# Designing an antibody Fv against a DUF2591 domain-containing protein

Target sequence: MKTSELTGAALDWAVAKCEGYTGLHKIAGRMPHEPQLGIYPPRKEYGVMDLSELSYSTDWAQGGPIIEREGIELLCENIGVRWVAIPQKGPEWRGSTPLIAAMRCYVASKLGDEVEIPTELGGQA

Starting Fv, numbered sequentially along each chain: VH: EVQLVESGGGLIQPGGSLRLSCVVSGFDFDEDAISWIRQAPGKGLEWVSVIIFGSIIYYADSVKGRFTISRDSSQNTLYLQMNSLRAEDTAVYYCARYDDDDDAWGQGTLVTVSS VL: DIQMTQSPSPLSASVGDRVTITCQASQDIGDWFNWYQQKPGKAPKLLIHDATTLQAGVPSRFSGSGSGTDFTFTISSLQPEDIATYYCQQGFRWPFTFGGGTKVEIK

Predicted starting complex, target first:
């Protein structure tokens, strides 16, 4: 899948992969009938995490530290419509929100313009 | 130097509310996981809640819906808002940061729920 | 939730004895498993992480073994300062859970 098209869980998973998370797998949900996707954190102190709790592209508390650490610049091209993320090196990236633009920018800097997405998240088999 | 200091414990009637505080120092609050762990008098340890990276939150089933973890990063303080308190919530409450190199626990604050 | 079943509880032993505490997880947790020591009136202290790895400053008489569902904690030669309650803990999935504890006493 093209990095410029990543959104939702696929984008958040790609960001998590860049953050050192590994091993996407099925786990029992908190309710017996609600299976969930688990992911191994880069540090065991955090435990195995539900993928649904990783919201880099929609939660400023999760995505903001990445923007600051990576020095990503943000520009609003159209209010409420389109944002541009500009990395320290390389091409600019776009998204419908600042976090989406920034997280695409970060993923591209680590994984390039195309990312293999697990079939569980809408990737091709 | 990592330090965690709990406060806000006390005596409360069933159905009441308390807010516990945990003031942290010596590490980046938003880059770590901080837990509330409780111990009833003479009993074992029970994990109550955790906040990871300042935003990812889990609760034990026994407190879900009644307790709320929150933070104020400008004051390096973690809170546990405890509502609808029950006798079985009586415990010493610790805040703790697990670390493979140097785990850190506060001294604990006693919450007693009694009529 | 993952249940941690710890035994024995309690345990009495003489100074110099080998002490063994076991813990069983209700599901496979790999090595996402820790041992804590708690002395009376004190907060718990992490002794062993990842089932087998001693924290810095922990005496070599302490050891841990196991993986999956069955875990063992050993004190090779019990010392008077080892009087405490020992807890196992799974760090695999939230909520993290502790065993019921093993109070170790000198007889």
């Amino acid at each position: 899948m093209k990095t410029s098209e990543l959104t939702g869980a696929a984008l958040d998973w790609a960001v998590a992969k860049c953050e050192g998370y590994t091993g996407l797998h099925k786990i029992a949900g908190r309710m017996p009938h609600e299976p969930q996707l688990g992911i191994y954190p880069p540090r065991k102190e955090y435990g195995v995490m539900d993928l649904s709790e990783l919201s880099y592209s929609t939660d400023w508390a999760q995505g903001g530290p990445i923007i600051e650490r990576e020095g990503i610049e943000l520009l609003c091209e159209n209010i409420g419509v389109r944002w541009v993320a500009i990395p320290q090196k390389g091409p600019e990236w776009r998204g419908s929100t600042p976090l989406i633009a920034a997280m695409r920018c970060y993923v591209a800097s680590k994984l390039g313009d195309e990312v293999e997405i697990p079939t569980e998240l809408g990737g091709q088999a | 130097e990592v330090q965690l200091v709990e406060s806000g414990g006390g005596l409360i009637q069933p159905g009441g509310s308390l807010r516990l505080s945990c003031v942290v120092s010596g590490f980046d609050f938003d880059e770590d996981a901080i837990s509330w762990i409780r111990q009833a008098p003479g009993k074992g340890l029970e994990w109550v809640s955790v906040i990871i990276f300042g935003s990812i939150i889990y609760y034990a089933d026994s407190v879900k819906g009644r307790f709320t973890i929150s933070r104020d990063s400008s004051q390096n303080t973690l809170y546990l808002q405890m509502n609808s308190l029950r006798a079985e919530d009586t415990a010493v409450y610790y805040c703790a940061r697990y670390d493979d190199d140097d785990d850190a626990w506060g001294q604990g604050t006693l919450v007693t729920v009694s009529s | 939730d993952i249940q941690m079943t710890q035994s024995p509880s309690p345990l009495s032993a003489s100074v110099g004895d080998r002490v063994t505490i076991t813990c069983q997880a209700s599901q496979d947790i790999g090595d996402w498993f820790n041992w804590y020591q708690q002395k009376p009136g004190k907060a718990p202290k992490l002794l062993i992480h990842d089932a087998t790895t001693l924290q810095a400053g922990v005496p070599s008489r302490f050891s841990g073994s196991g993986s999956g569902t069955d875990f063992t904690f050993t004190i090779s030669s019990l010392q008077p300062e080892d009087i405490a309650t020992y807890y196992c803990q799974q760090g695999f999935r939230w909520p993290f859970t502790f065993g019921g504890g093993t109070k170790v006493e000198i007889k």

All structures and binding effects described here were computed, and none was measured.

## CDR-L3 and CDR-L2

Round 1 tested VL F92I. The starting design had no reliable pose, so F92 had no identifiable partners. When introduced into this binder, the replacement had essentially no effect on predicted binding. The pose stayed uncertain, leaving no structural explanation, and F92 was retained.

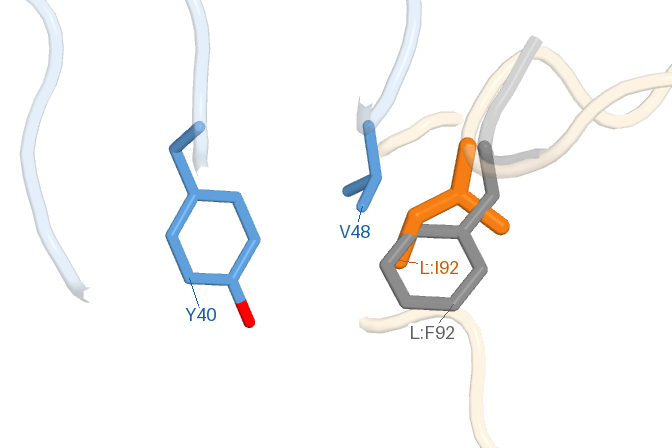
VL F92I near target Y40 and V48, with the old side chain in gray, the new one in orange and target residues in blue. Here and below, any dashes link polar atoms that lie close in one sampled model; the discussion ignores those that don't recur across predictions.

Round 2 tried VL F96Y, adding a hydroxyl to another ring whose contacts were unknown. The predicted outcome for engagement of the target was a loss. Y96 could not be placed with confidence either, so the cause was unclear, and the starting sequence remained the working design.

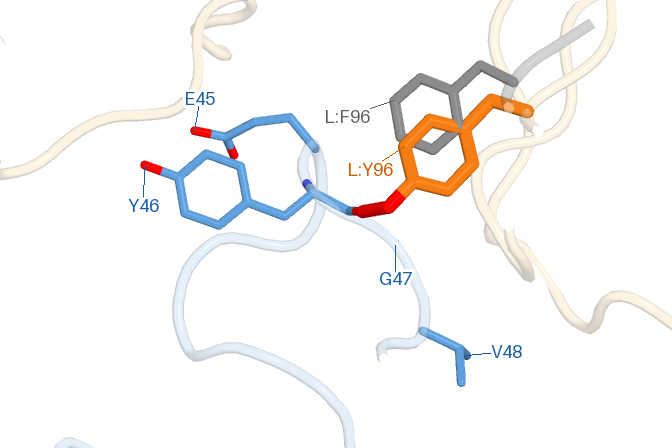
VL F96Y with target E45, Y46, G47 and V48.

Round 3 made VL D50A in CDR-L2, removing a carboxylate that likewise had no known partner. The variant behaved as an improved binder in the prediction and became the working design. A credible pose emerged, with A50 resting against target K44. That contact hardly explained the gain, since aspartate would normally suit a neighboring lysine.

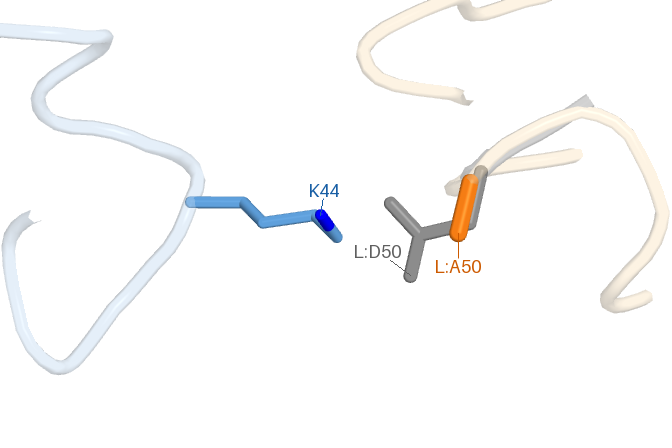
VL D50A beside target K44.

## The target segment from Y40 to V48

Round 4 introduced VH F53I in CDR-H2, where the phenylalanine lay against target Y46. The replacement rendered the modelled binder stickier toward the target and was carried forward. I53 still packed on Y46, and the backbone of VH E31 gained a hydrogen bond to target R43. The shape of isoleucine may have let the neighboring loops settle more closely.

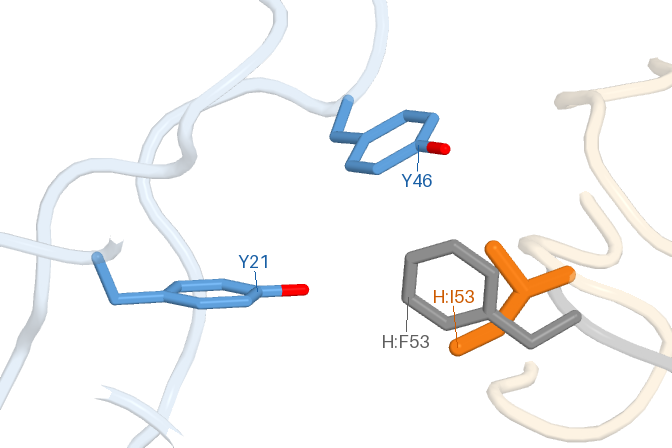
VH F53I with target Y21 and Y46.

Round 5 tested VL G91P in CDR-L3, at a glycine that only grazed target K44 and G47. It brought a decline in predicted binding and was dropped. Proline brushed the same residues and target V48, while VH I56 lost its packing on target E53. The rigid ring may have constrained the loop enough to shift the whole Fv.

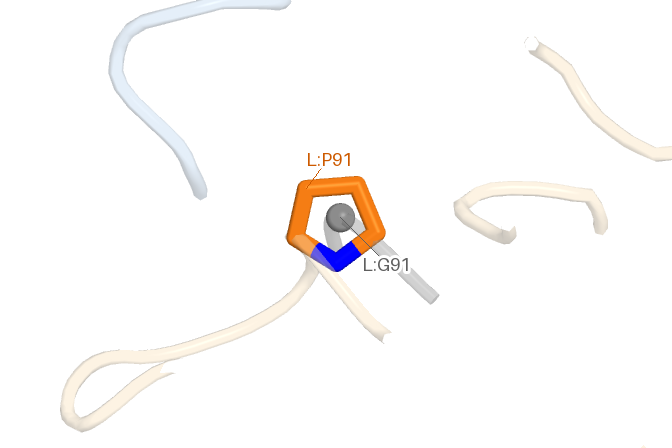
VL G91P, with no target residue close enough to be drawn.

Round 6 combined VL A50F+F92E. A50 had touched target K44, while F92 had packed on target V48 and shared a backbone hydrogen bond with it. Together the replacements severely impaired predicted binding, and neither was kept. The model no longer settled on a pose. Crowding beside K44 or a charge against the nonpolar V48 could have been responsible, but the round did not separate them.

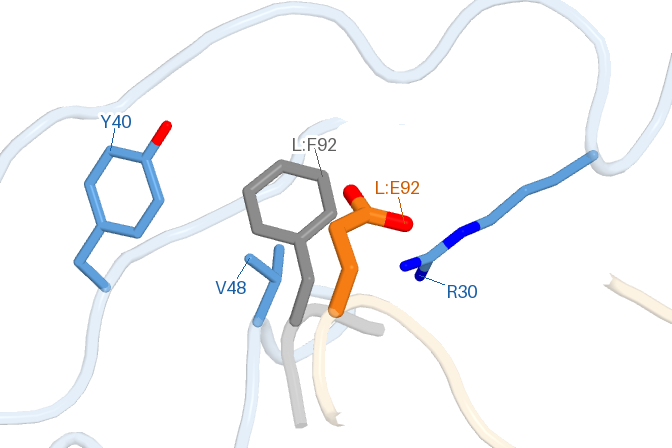
VL F92E with target R30, Y40 and V48.

Round 7 tried VL W32V in CDR-L1, where the tryptophan spread across target Y40, P41, K44, G47 and V48. The computed outcome was a large loss, so W32 stayed. With valine, no dependable pose remained. Such a small side chain probably could not cover the surface spanned by the indole, which suggested that W32 was an anchor.

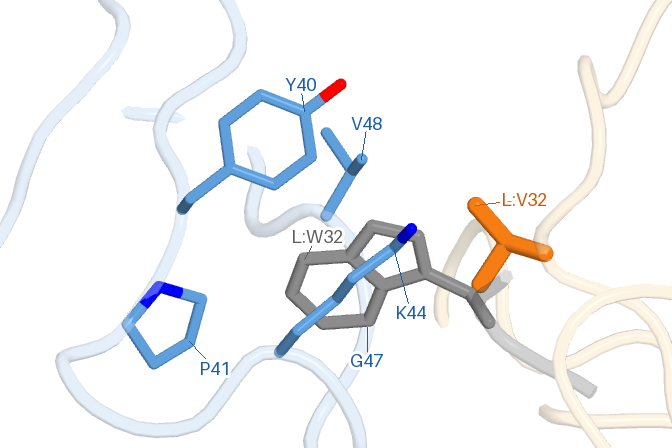
VL W32V with target Y40, P41, K44, G47 and V48.

## CDR-H2 and CDR-L3

Round 8 made VH G54F, at a CDR-H2 glycine with no consistent target contact. The variant was predicted to be a much improved binder and became the working design. F54 packed on target L54, Y56 and Q62, apparently covering a surface that glycine had left bare.

Elsewhere, VH A33 met target E45, and VH Y58 formed hydrogen bonds to target R30 and E53. The bond from VH E31 to target R43 disappeared, as did the packing of VH I56 on target M49, but the gains seemed to outweigh these losses.

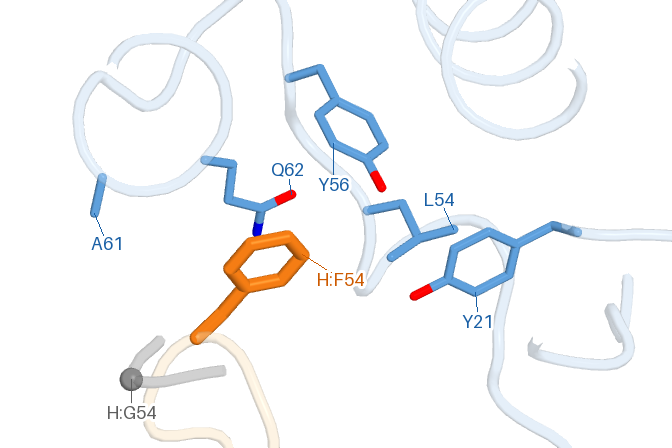
VH G54F with target Y21, L54, Y56, A61 and Q62.

Round 9 tested VH I52M, at an isoleucine that touched both target Y46 and M49. The replacement left the binder less sticky in the prediction and was set aside. Methionine kept Y46 but missed M49, and VL R93 lost its hydrogen bond to the backbone of target V48. A new salt bridge from VH E31 to target R43 and a backbone hydrogen bond from VL W94 to target R30 did not compensate. The unbranched chain probably fitted this nonpolar site less well.

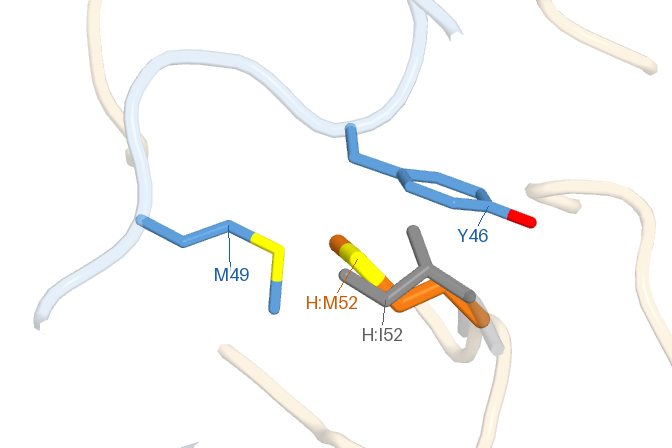
VH I52M with target Y46 and M49.

Round 10 introduced VL F92K. The ring now packed on target I27 as well as V48, and its backbone still bonded to V48. What followed was a steep decline in predicted binding, and F92 was retained. Lysine preserved the V48 contacts but lost I27. Its neighbor VL R93 lost both its bond to the V48 backbone and its salt bridge with target D50, and VH Y58 released target R30.

The position seemed to prefer a nonpolar side chain. That reading was consistent with the tolerated isoleucine of round 1, although that round lacked a reliable pose, and with the glutamate in round 6.

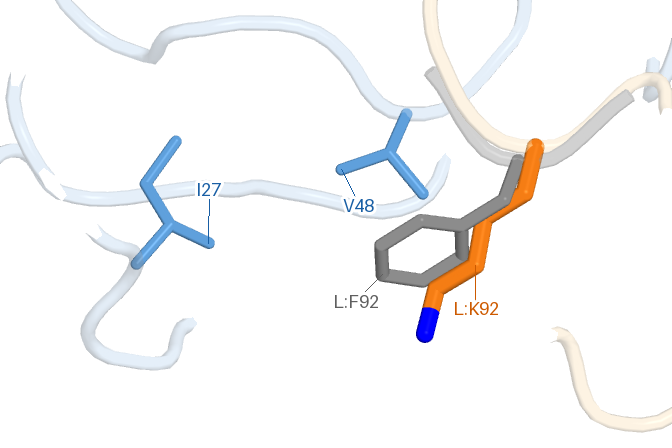
VL F92K with target I27 and V48.

Round 11 tried VH I52V, shortening the side chain that lay on target Y46 and M49. In the model this impaired binding, so I52 stayed. Valine, like methionine, held Y46 and lost M49. Reaching both apparently took the length and branching of isoleucine together.

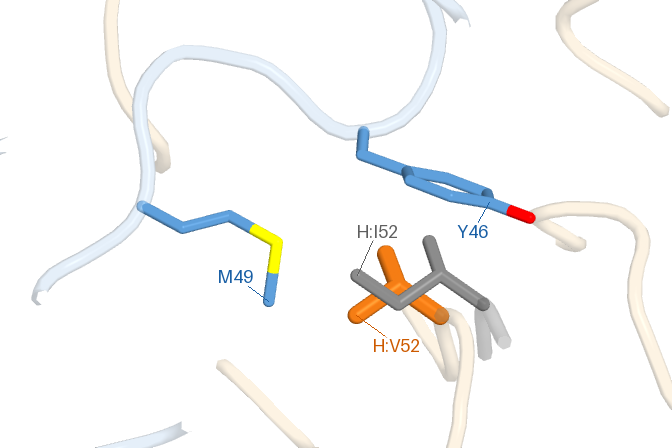
VH I52V with target Y46 and M49.

## The charges at target K44 and E45

Round 12 combined VH D100R+VL A50D. D100, in CDR-H3, had sat near the like charge of target E45, and A50 had made only glancing contact with target K44. The predicted outcome for engagement was an improvement, and both replacements entered the working design.

VH R100 formed a salt bridge and a backbone hydrogen bond with E45 and packed on both E45 and K44, despite sharing the lysine's charge. The restored VL D50 formed a salt bridge with K44, and the backbone of VH E31 again bonded to target R43. Matching both target charges was a plausible reason for the gain, though neither replacement could be credited alone. Alanine had been favored in round 3, so the value of VL D50 may have depended on the surrounding design.

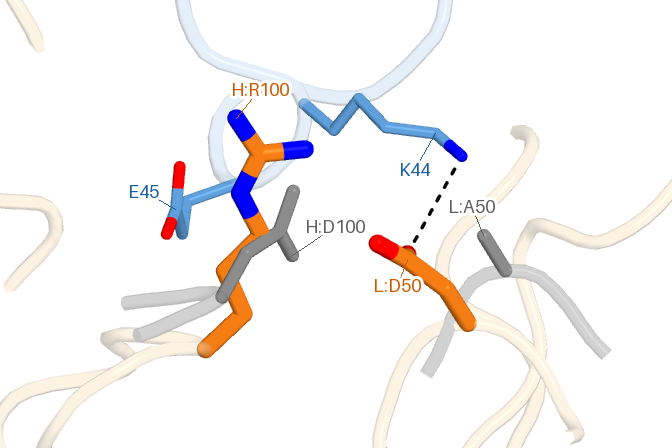
VH D100R+VL A50D with target K44 and E45.

## CDR-H2 and the surface from target Y46 to Q62

Round 13 tested VH I53L, exchanging the isoleucine on target Y46 for its isomer. The variant behaved as a badly compromised binder in the prediction and was not kept. Leucine still touched Y46, but VH F54 came away from target L54, Y56 and Q62. New contacts, including VH I56 on target M49 and VL W32 on target P41, did not offset this. Since isoleucine had outperformed both phenylalanine and leucine, its branch near the backbone may have helped set the loop's shape.

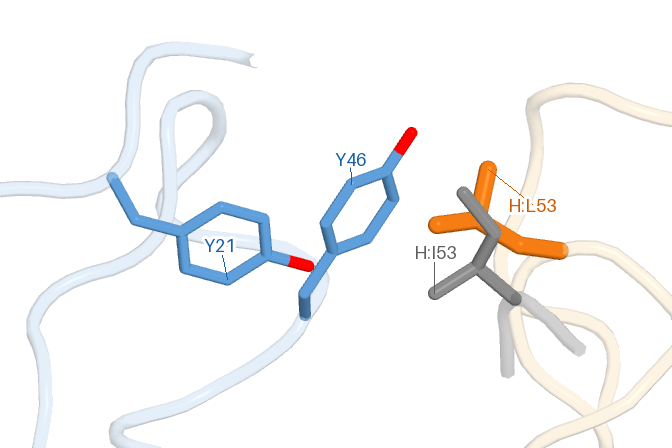
VH I53L with target Y21 and Y46.

Round 14 combined VH F54Y+Y58F. F54 had packed on target L54, Y56 and Q62, while Y58 had both packed on and hydrogen-bonded to target E53. The pair made the modelled binder less sticky and was dropped. Y54 lay against target P65 instead of the former patch, and F58 packed on target M49 and E53 without the hydrogen bond. VH I52 also lost target M49, and VL R93 lost its bond to target V48. Either the added hydroxyl or the missing one could have driven the rearrangement.

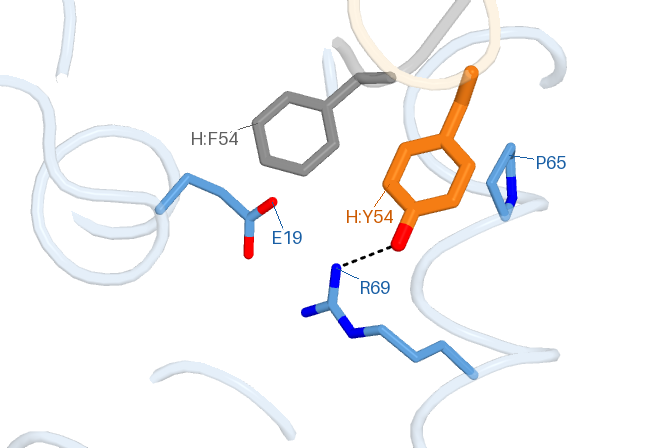
VH F54Y with target E19, P65 and R69, the old binder laid onto the new pose.

## The complete interface

The best design overall came from round 12. It carried VH F53I+G54F+D100R, with VL back at its starting sequence. It had a confident pose and was predicted to bind far better than the starting Fv.

Final sequence: VH: EVQLVESGGGLIQPGGSLRLSCVVSGFDFDEDAISWIRQAPGKGLEWVSVIIIFSIIYYADSVKGRFTISRDSSQNTLYLQMNSLRAEDTAVYYCARYDRDDDAWGQGTLVTVSS VL: DIQMTQSPSPLSASVGDRVTITCQASQDIGDWFNWYQQKPGKAPKLLIHDATTLQAGVPSRFSGSGSGTDFTFTISSLQPEDIATYYCQQGFRWPFTFGGGTKVEIK

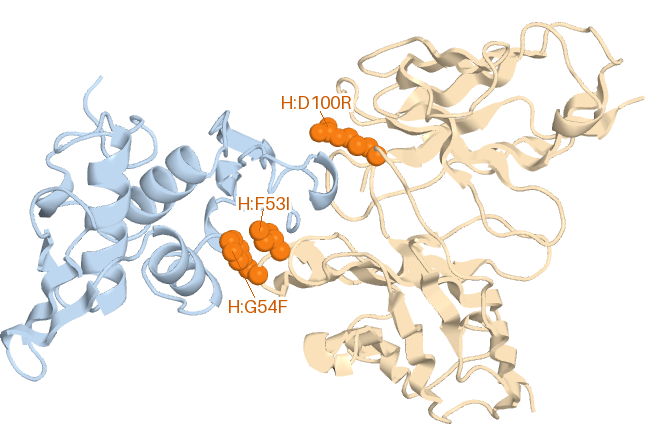
The final complex, with the target in pale blue, the binder in pale orange and side chains that differ from the start as orange spheres.

The predictions favored shape-matched nonpolar side chains in CDR-H2: isoleucine at VH 52 across target Y46 and M49, isoleucine at VH 53 on Y46, and phenylalanine at VH 54 on target L54, Y56 and Q62. In VL, they favored the broad ring of W32 over target Y40, K44, G47 and V48, and a nonpolar residue at position 92 against V48.

Complementary charges surrounded this packing. VH D32 and D99 paired with target R43, VL D31 and D50 with target K44, VH R100 with target E45, and VL R93 with target D50, while VH Y58 hydrogen-bonded to target E53. Of these, only VH R100 and VL D50 were introduced by a retained replacement, and only as a pair.

The predictions argued against shrinking VL W32, putting a charge at VL 92, proline at VL 91 and, with less structural support, tyrosine at VL 96. They also disfavored seemingly conservative changes in CDR-H2: methionine or valine at VH 52, leucine at VH 53, and the combined VH F54Y+Y58F.